Client: Which surface of the target does the binder cover? The target is a secreted protein/lipoprotein from Saccharopolyspora, and the binder is a 76-residue minibinder.

Target sequence: MTPFSAALPASLCLTAVALAGCASEPLATAPADPGIDPPPMPSSDERAEVERSYRDFWRITWNTTADRSAEWDAEVRQVASQEMADQITTRARDQLASGVRLYGAVVAHVTAVEITGNRASVQDCQDTSRAGQADAISGEPKNVGVQRNPVRATLSKGTDSRWRVDRIEFPGGEC

Starting binder: MVEFFKEMLKLMDQNKIRNFSPLRILAFPGAGTSAEALEGLSLESLKKMREIFKKYLPEFDKEFEEAIKEAEKKEQ

Structure prediction before any mutation:
Amino acid sequence: MTPFSAALPASLCLTAVALAGCASEPLATAPADPGIDPPPMPSSDERAEVERSYRDFWRITWNTTADRSAEWDAEVRQVASQEMADQITTRARDQLASGVRLYGAVVAHVTAVEITGNRASVQDCQDTSRAGQADAISGEPKNVGVQRNPVRATLSKGTDSRWRVDRIEFPGGEC
Amino acid sequence: MVEFFKEMLKLMDQNKIRNFSPLRILAFPGAGTSAEALEGLSLESLKKMREIFKKYLPEFDKEFEEAIKEAEKKEQ
Repeated sequence: MTPFSAALPASLCLTAVALAGCASEPLATAPADPGIDPPPMPSSDERAEVERSYRDFWRITWNTTADRSAEWDAEVRQVASQEMADQITTRARDQLASGVRLYGAVVAHVTAVEITGNRASVQDCQDTSRAGQADAISGEPKNVGVQRNPVRATLSKGTDSRWRVDRIEFPGGEC
Repeated sequence: MVEFFKEMLKLMDQNKIRNFSPLRILAFPGAGTSAEALEGLSLESLKKMREIFKKYLPEFDKEFEEAIKEAEKKEQ
């Protein structure tokens, strides 16, 4: 059984999503190195930051409410590029206007993080089996995702040192 | 995109498609895809979805064409 990707958007890699990943602070945010070995290699700390931004992306964008608050819009722009954030917020509005909203949460199972300079890629075998679309008024689920949904994400580090998702791809196949 | 969502959701309801994967475009705008990502849908469903995509998101028509050809091979 090969899970299908619903990623059939325009040339843009945007979806209205909510993150089901960890929103908590990573353990690496502990106080400055109190007498331990030299700081971890930059790549290991930076991999943690990329993964945190990726997980926050799903948590923030999947958790859309019926209300399109300016606060939510600002949160999306902290985890997504401007173009992607614009499309996420537009898609969320259109989806609600069509009579559905997202429900549940997606759970990331990150299998690879690769970083080259200010660009990164993340591979995820995302569990969407407790998430989908529901009737916006009644809350009745209309569909549900698959347990193993391959996701590829591309991220870029901005001049503000924040990693943001530029593109999401759903390649299909097994994971 | 409202009408795309309405048409796609109606199609899925009429054909009893409960798998969210074909609707990822409804939740994940701008995401790239491939013919492989459309696997598991029936040939009839793929053809019907292709018509909706041609109307609203024609840039994905090649992926549907490829998925349909793969589905036709499996039914032969």

Consultant: It covers a helical face running from Q87 to S98, an aromatic patch at W58 and W62, a loop around V144, and a strand edge leading into F170. The binder's first helix lies against that helical face, while its F20 and F28 meet target W62 and W58, respectively. Its loops form backbone hydrogen bonds with target V144, I168 and F170. All structures and outcomes here are computed predictions, with nothing measured in a lab.

Client: What does G30→V + G32→K do, in the loop after the binder's second helix?

Consultant: It scores above the start and becomes the template, the design that further mutations build on. Binder V30 rests on target F170, where glycine only grazed the surface. K32 lies along target E169 and keeps the backbone bond to F170, though not to I168. The pose shifts, and binder T33 and S34 also bond to the F170 backbone. Replacing flexible glycines may steady this loop.

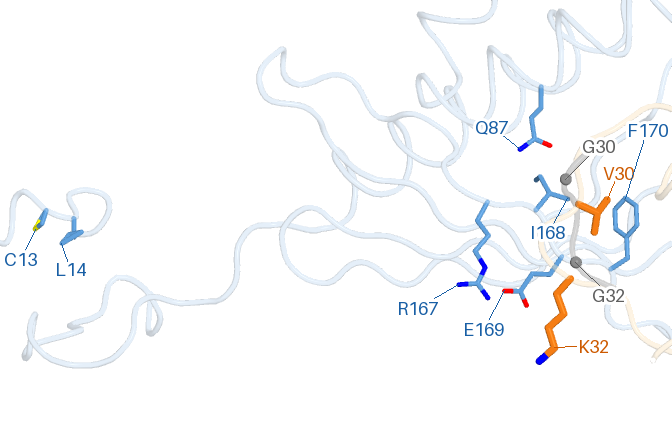
G30→V + G32→K near target E169 and F170, with old side chains in gray, new ones in orange and target residues in blue. Here and below, any dashes link polar atoms that lie close in one sampled model; the discussion ignores those that don't recur across predictions.

Client: And M1→H + V2→M + L23→Q + L26→N?

Consultant: That variant ranks far worse than the template. In the second helix, binder Q23 still meets target W62 but gives up leucine's contacts with G132 and Q133. N26, previously a marginal contact, gains hydrogen bonds to target R91 and Q95, while the two N-terminal mutations lose packing against target D94. Burying polar amides may cost more than the new bonds repay, though no mutation is isolated.

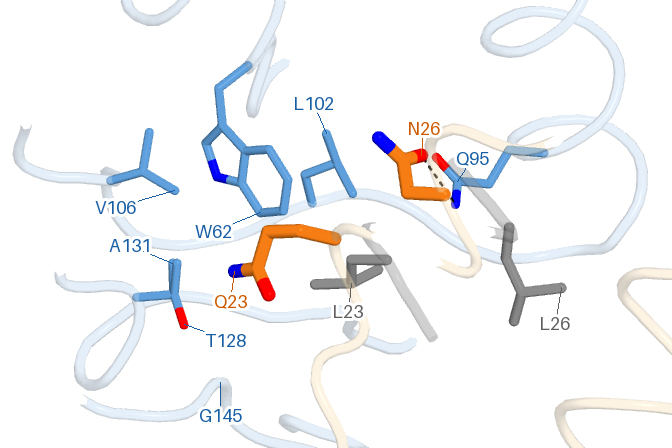
L23→Q + L26→N, with target W62, Q95, V106 and T128.

Client: How does L9→Q + L23→F fare?

Consultant: It scores far below the template, and the binder cannot be placed reliably. Binder L9 had touched target V100, and L23 had fitted against W62, G132 and Q133. Phenylalanine may be too bulky there, or the polar glutamine may be responsible; this pair alone cannot say.

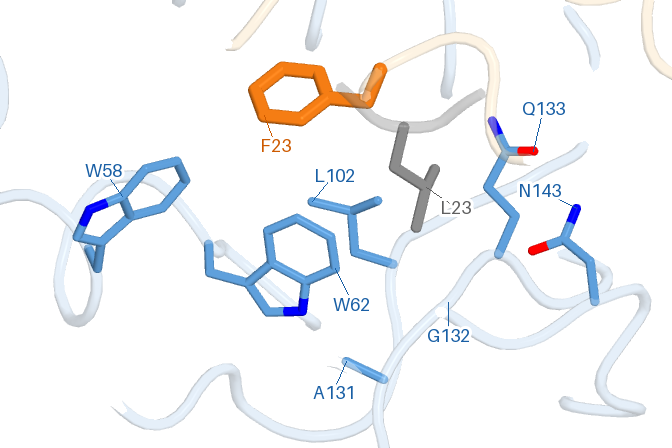
L23→F laid onto the earlier design's pose, beside target W62, G132 and Q133.

Client: What about F5→Y + R24→Q + T33→I?

Consultant: This ranks better, and all three mutations carry forward. Binder Y5 stays on target D94 and Q95 but leaves R91. I33 trades threonine's hydrogen bond for nonpolar contact with target F170, a natural partner for isoleucine. Q24 loses arginine's contacts with target N149 and F170 and only brushes W62. These are mostly losses, so the contacts don't readily explain the gain.

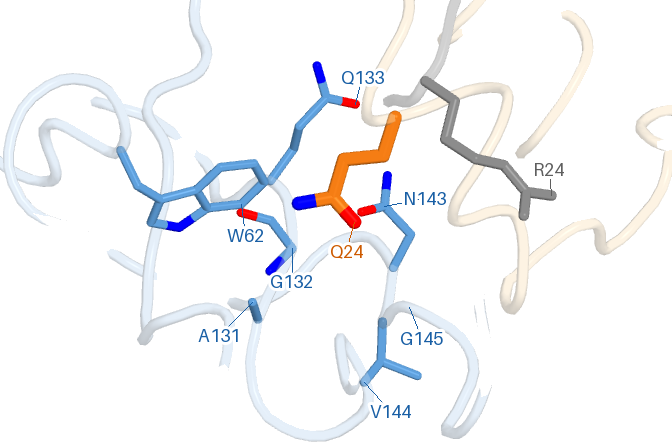
R24→Q with the old binder laid onto the new pose, near target W62 and Q133.

Client: What happens with I25→F + K32→F?

Consultant: It ranks about level, so the template stays. Binder position 25 touches target F170 with either side chain. F32 keeps target E169 and adds R167 and a backbone bond to I168, while binder P29 loses contact with target M84 and Q87. Lysine's charge at 32 therefore seems dispensable, at least in this pairing.

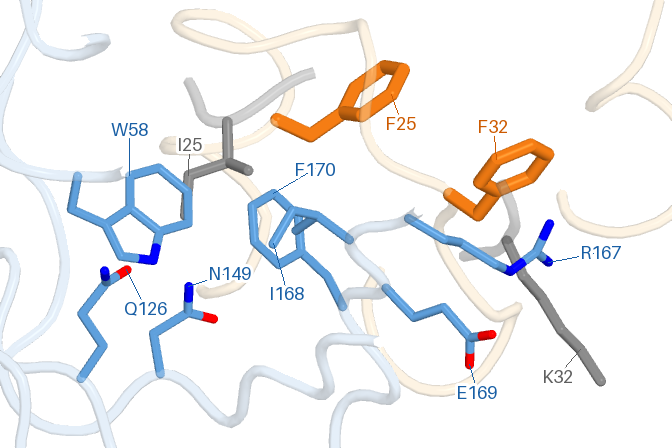
I25→F + K32→F, with target R167, I168, E169 and F170.

Client: And V2→K + P29→T + K32→Q?

Consultant: The variant scores below the template. Binder P29 had nestled against target M84, Q87, I88 and R91, which threonine hardly reaches. K2 keeps only target A97, losing D94 and S98. Since Q32 preserves the strand pairing, the lost packing at 2 and 29 is the likelier cause.

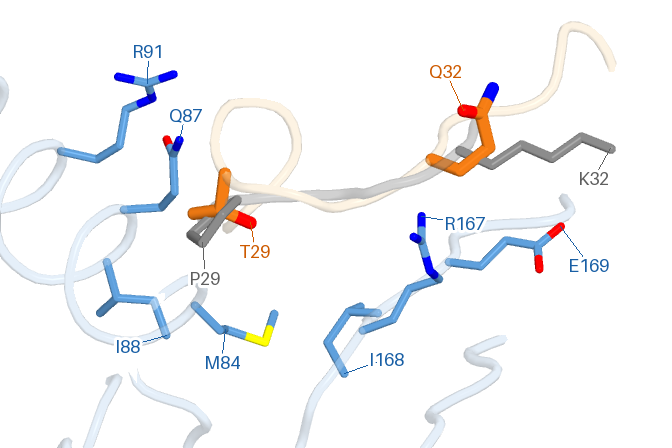
P29→T + K32→Q, with target M84, Q87, I88 and E169.

Client: Where does Y5→H + N19→V land?

Consultant: About even with the template, which is kept. Binder H5 meets target D94 and Q95 as tyrosine does, suggesting that a smaller ring serves too. Loop position 19 only skims target V144 to V146 either way.

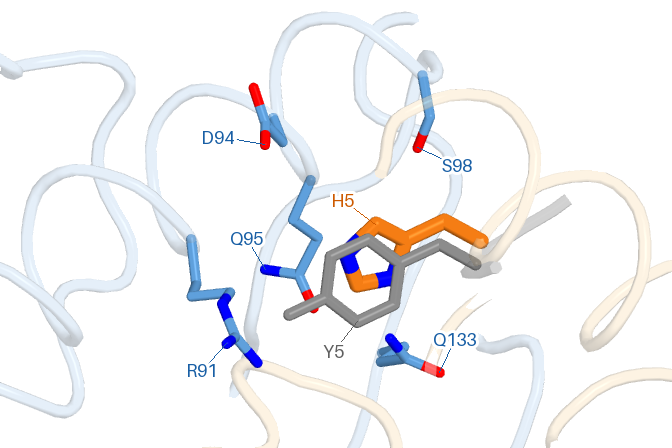
Y5→H beside target D94 and Q95.

Client: What comes of K6→M + R18→M + F28→R + P29→D?

Consultant: It ranks far worse, with no dependable placement on the target. In the template, binder K6 touches target S98 and R18 bonds to the V144 backbone. Binder F28 and P29 cover a largely nonpolar patch including target W58, M84 and I88. Putting charges there is a plausible cause, though four mutations change together.

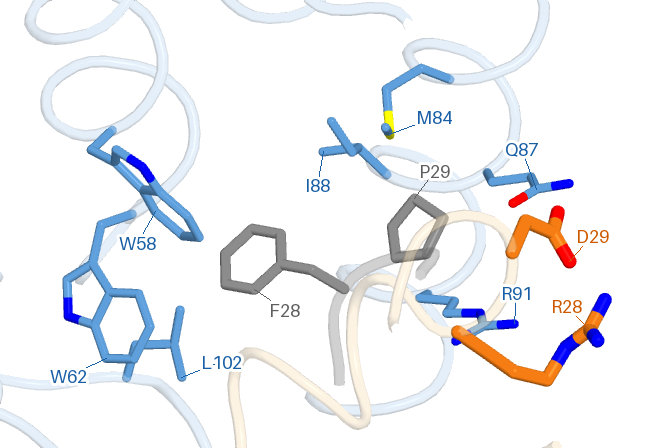
F28→R + P29→D laid onto the earlier design's pose, near target W58, M84 and I88.

Client: How about Y5→L + F20→A + I33→Y?

Consultant: This scores far below the template, and the contacts explain little of it. Binder L5 keeps target D94 and Q95 and adds S98. A20 engages target N143 and V144 more than phenylalanine did, and Y33 stays on F170. Binder A31 does lose its backbone bond to target I168, which may signal a disturbed strand pairing.

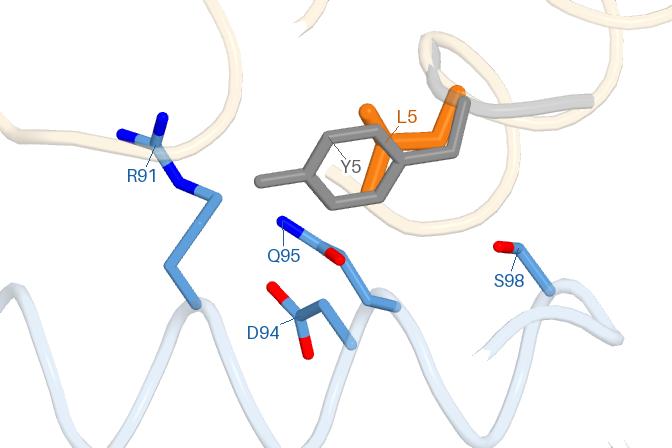
Y5→L, with target D94, Q95 and S98.

Client: And L9→Q + N19→E + F28→V + E36→K?

Consultant: That scores above the template and replaces it. Binder Q9 keeps target V100, reaches K142 and hydrogen-bonds to Q133, while nearby binder D13 gains a salt bridge with K142. E19 settles against target V146. V28 retains target W58 and I88 and exchanges T61 for F57, and position 36 stays on target G172.

The new polar links may anchor the first helix, though the credit is shared. Glutamine is evidently tolerated at 9 here, which points toward L23→F as the trouble in the earlier pair.

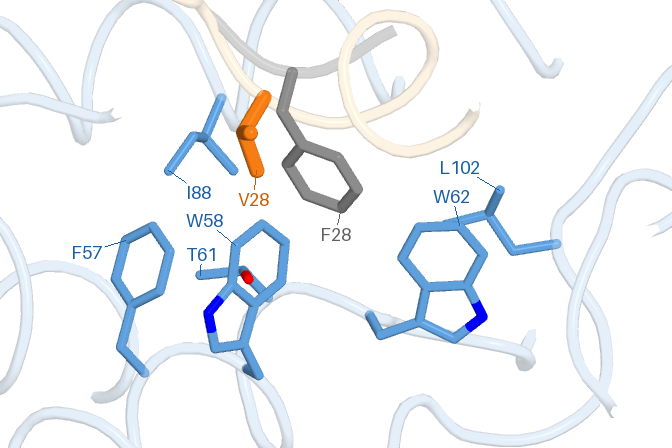
F28→V among target F57, W58, T61 and I88.

Client: What does Y5→S + I25→Y give?

Consultant: A far worse ranking than the new template. Serine scarcely reaches the target helix where binder Y5 covered D94 and Q95. Y25 gains target T128 and F170 but loses the backbone bond to R91. The pose shifts, and binder Q9 slips off target K142. The missing ring at 5, the added bulk at 25, or both could be responsible.

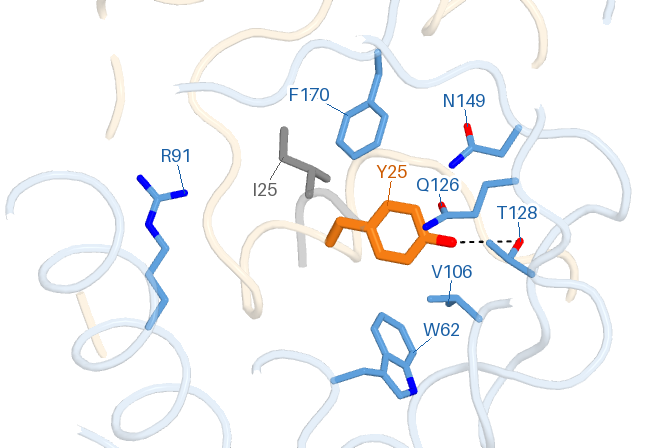
I25→Y, with target R91, T128 and F170.

Client: How does M12→L + R18→K + Q24→M compare?

Consultant: It ranks worse. In this template, binder Q24 lies against target W58, T128 and F170 and hydrogen-bonds to Q126 and N149. Methionine touches W62 and T128 but lacks the amide for those bonds, which may explain the drop. Binder K18 also loses the backbone bond to target V144, while position 12 stays peripheral.

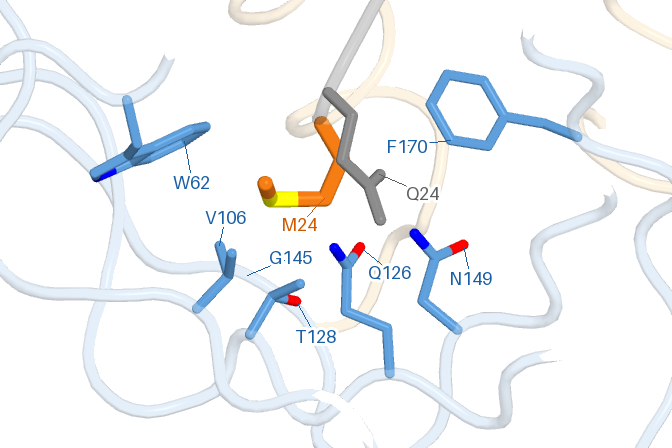
Q24→M, with target W62, Q126, T128 and N149.

Client: What about Y5→N + F20→V + S21→N + I25→L?

Consultant: This variant scores below the template. Binder N5 keeps target Q95 but not D94, and N21 loses serine's hydrogen bond to target N149. L25 meets target G132 and Q133 instead of bonding to R91. V20 preserves its backbone bond to target V144 and adds N143, so the losses at the other three positions look more important.

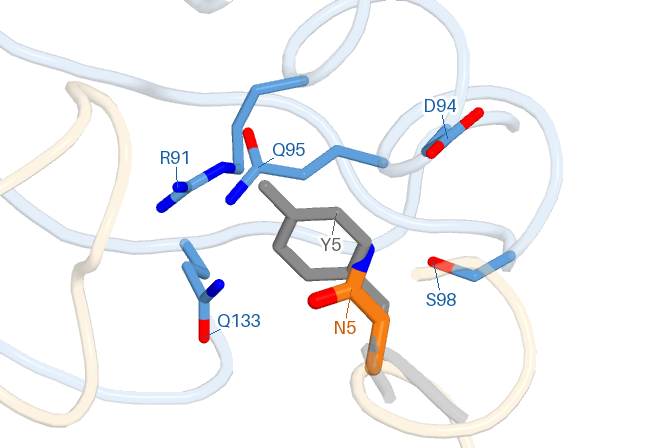
Y5→N beside target D94 and Q95.

Client: And R18→S + P22→V + Q24→Y + L26→Y?

Consultant: It ranks worse than the template. Binder S18 keeps the backbone bond to target V144, so that bond doesn't require arginine. However, V22 loses proline's contact with target F170, Y24 holds none of glutamine's contacts, and Y26 leaves target Q133. Two large rings may keep the second helix from seating.

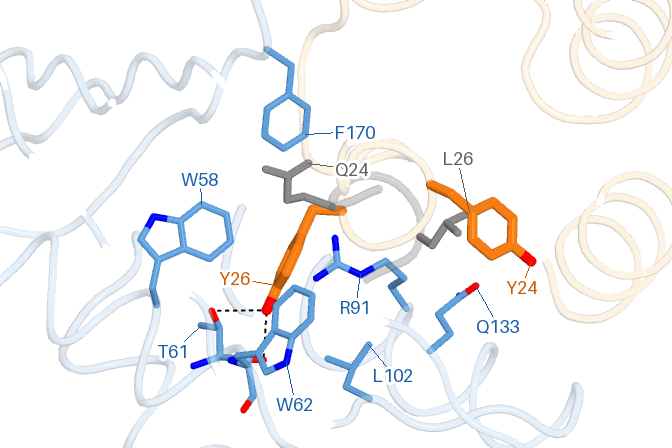
Q24→Y + L26→Y with the old binder laid onto the new pose, near target W58, R91 and Q133.

Client: What is the effect of E19→N + V28→F?

Consultant: It scores below the template. Both mutations restore starting residues. Binder N19 drifts from target V146, and F28 finds no stable contact where valine met target F57, W58 and I88. This suggests that E19, V28 or both help in this template. Phenylalanine did fit earlier designs, so any preference for valine probably depends on its surroundings.

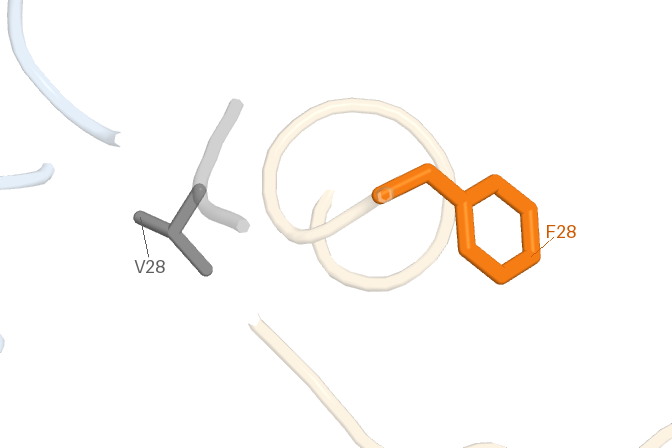
V28→F with the old binder laid onto the new pose, and no target residue near enough to draw.

Client: How does M1→R + L23→D + A27→G + A37→L do?

Consultant: It ranks far worse, and no trustworthy pose emerges. In the template, binder M1 meets target D94, A37 meets F170, and both L23 and A27 lean on target W62. Aspartate would put a charge against that ring, and glycine could loosen the second helix. Either might contribute, but neither is isolated.

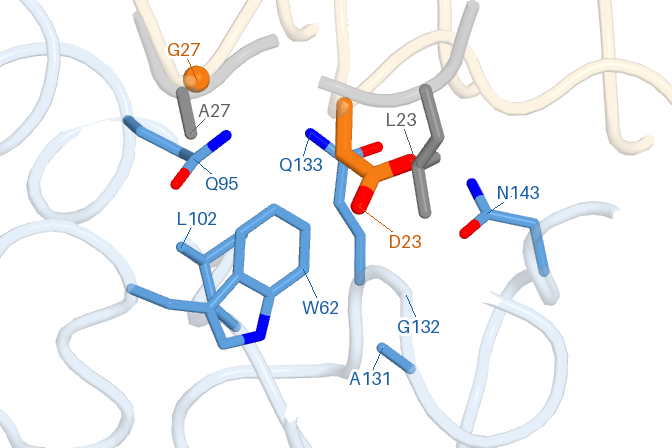
L23→D + A27→G, with target W62, A131 and G132.

Client: Which design ranks best overall?

Consultant: The template carrying F5→Y + L9→Q + N19→E + R24→Q + F28→V + G30→V + G32→K + T33→I + E36→K. It scores far above the start, with a confidently predicted interface.

Final binder: MVEFYKEMQKLMDQNKIREFSPLQILAVPVAKISAKALEGLSLESLKKMREIFKKYLPEFDKEFEEAIKEAEKKEQ

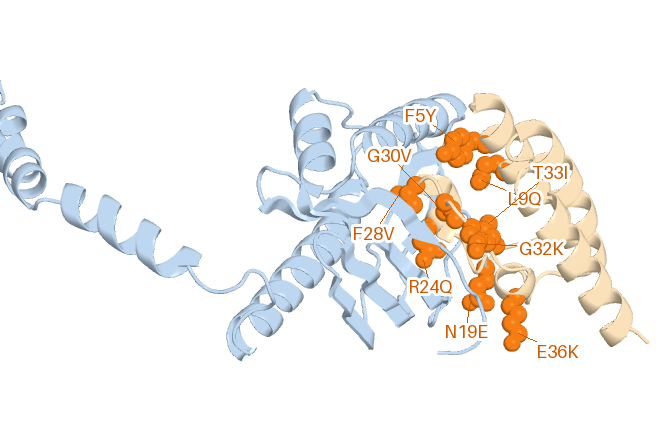
The whole final complex, with the target in pale blue, the binder in pale orange and side chains that differ from the start as orange spheres.

Client: So what does this target want from a binder?

Consultant: The predictions favor compact nonpolar side chains at the center: binder L23 and A27 on target W62, and V28 and P29 on the patch around target W58 and I88. Along the strand edge, they favor backbone pairing from binder positions 31, 32 and 34, with V30 and I33 covering target F170.

Around that center, they favor a ring at binder position 5 against target D94 and Q95, and polar groups that have partners: binder Q9 with target Q133, D13 with target K142, S21 with target N149, and Q24 with target Q126 and N149.

Because the mutations come in groups, each single-position preference is an inference. With that caution, the predictions argue against polar or bulky replacements for binder L23, charges at 28 and 29, losing the ring at 5, and swapping the amide at 24 for methionine or tyrosine.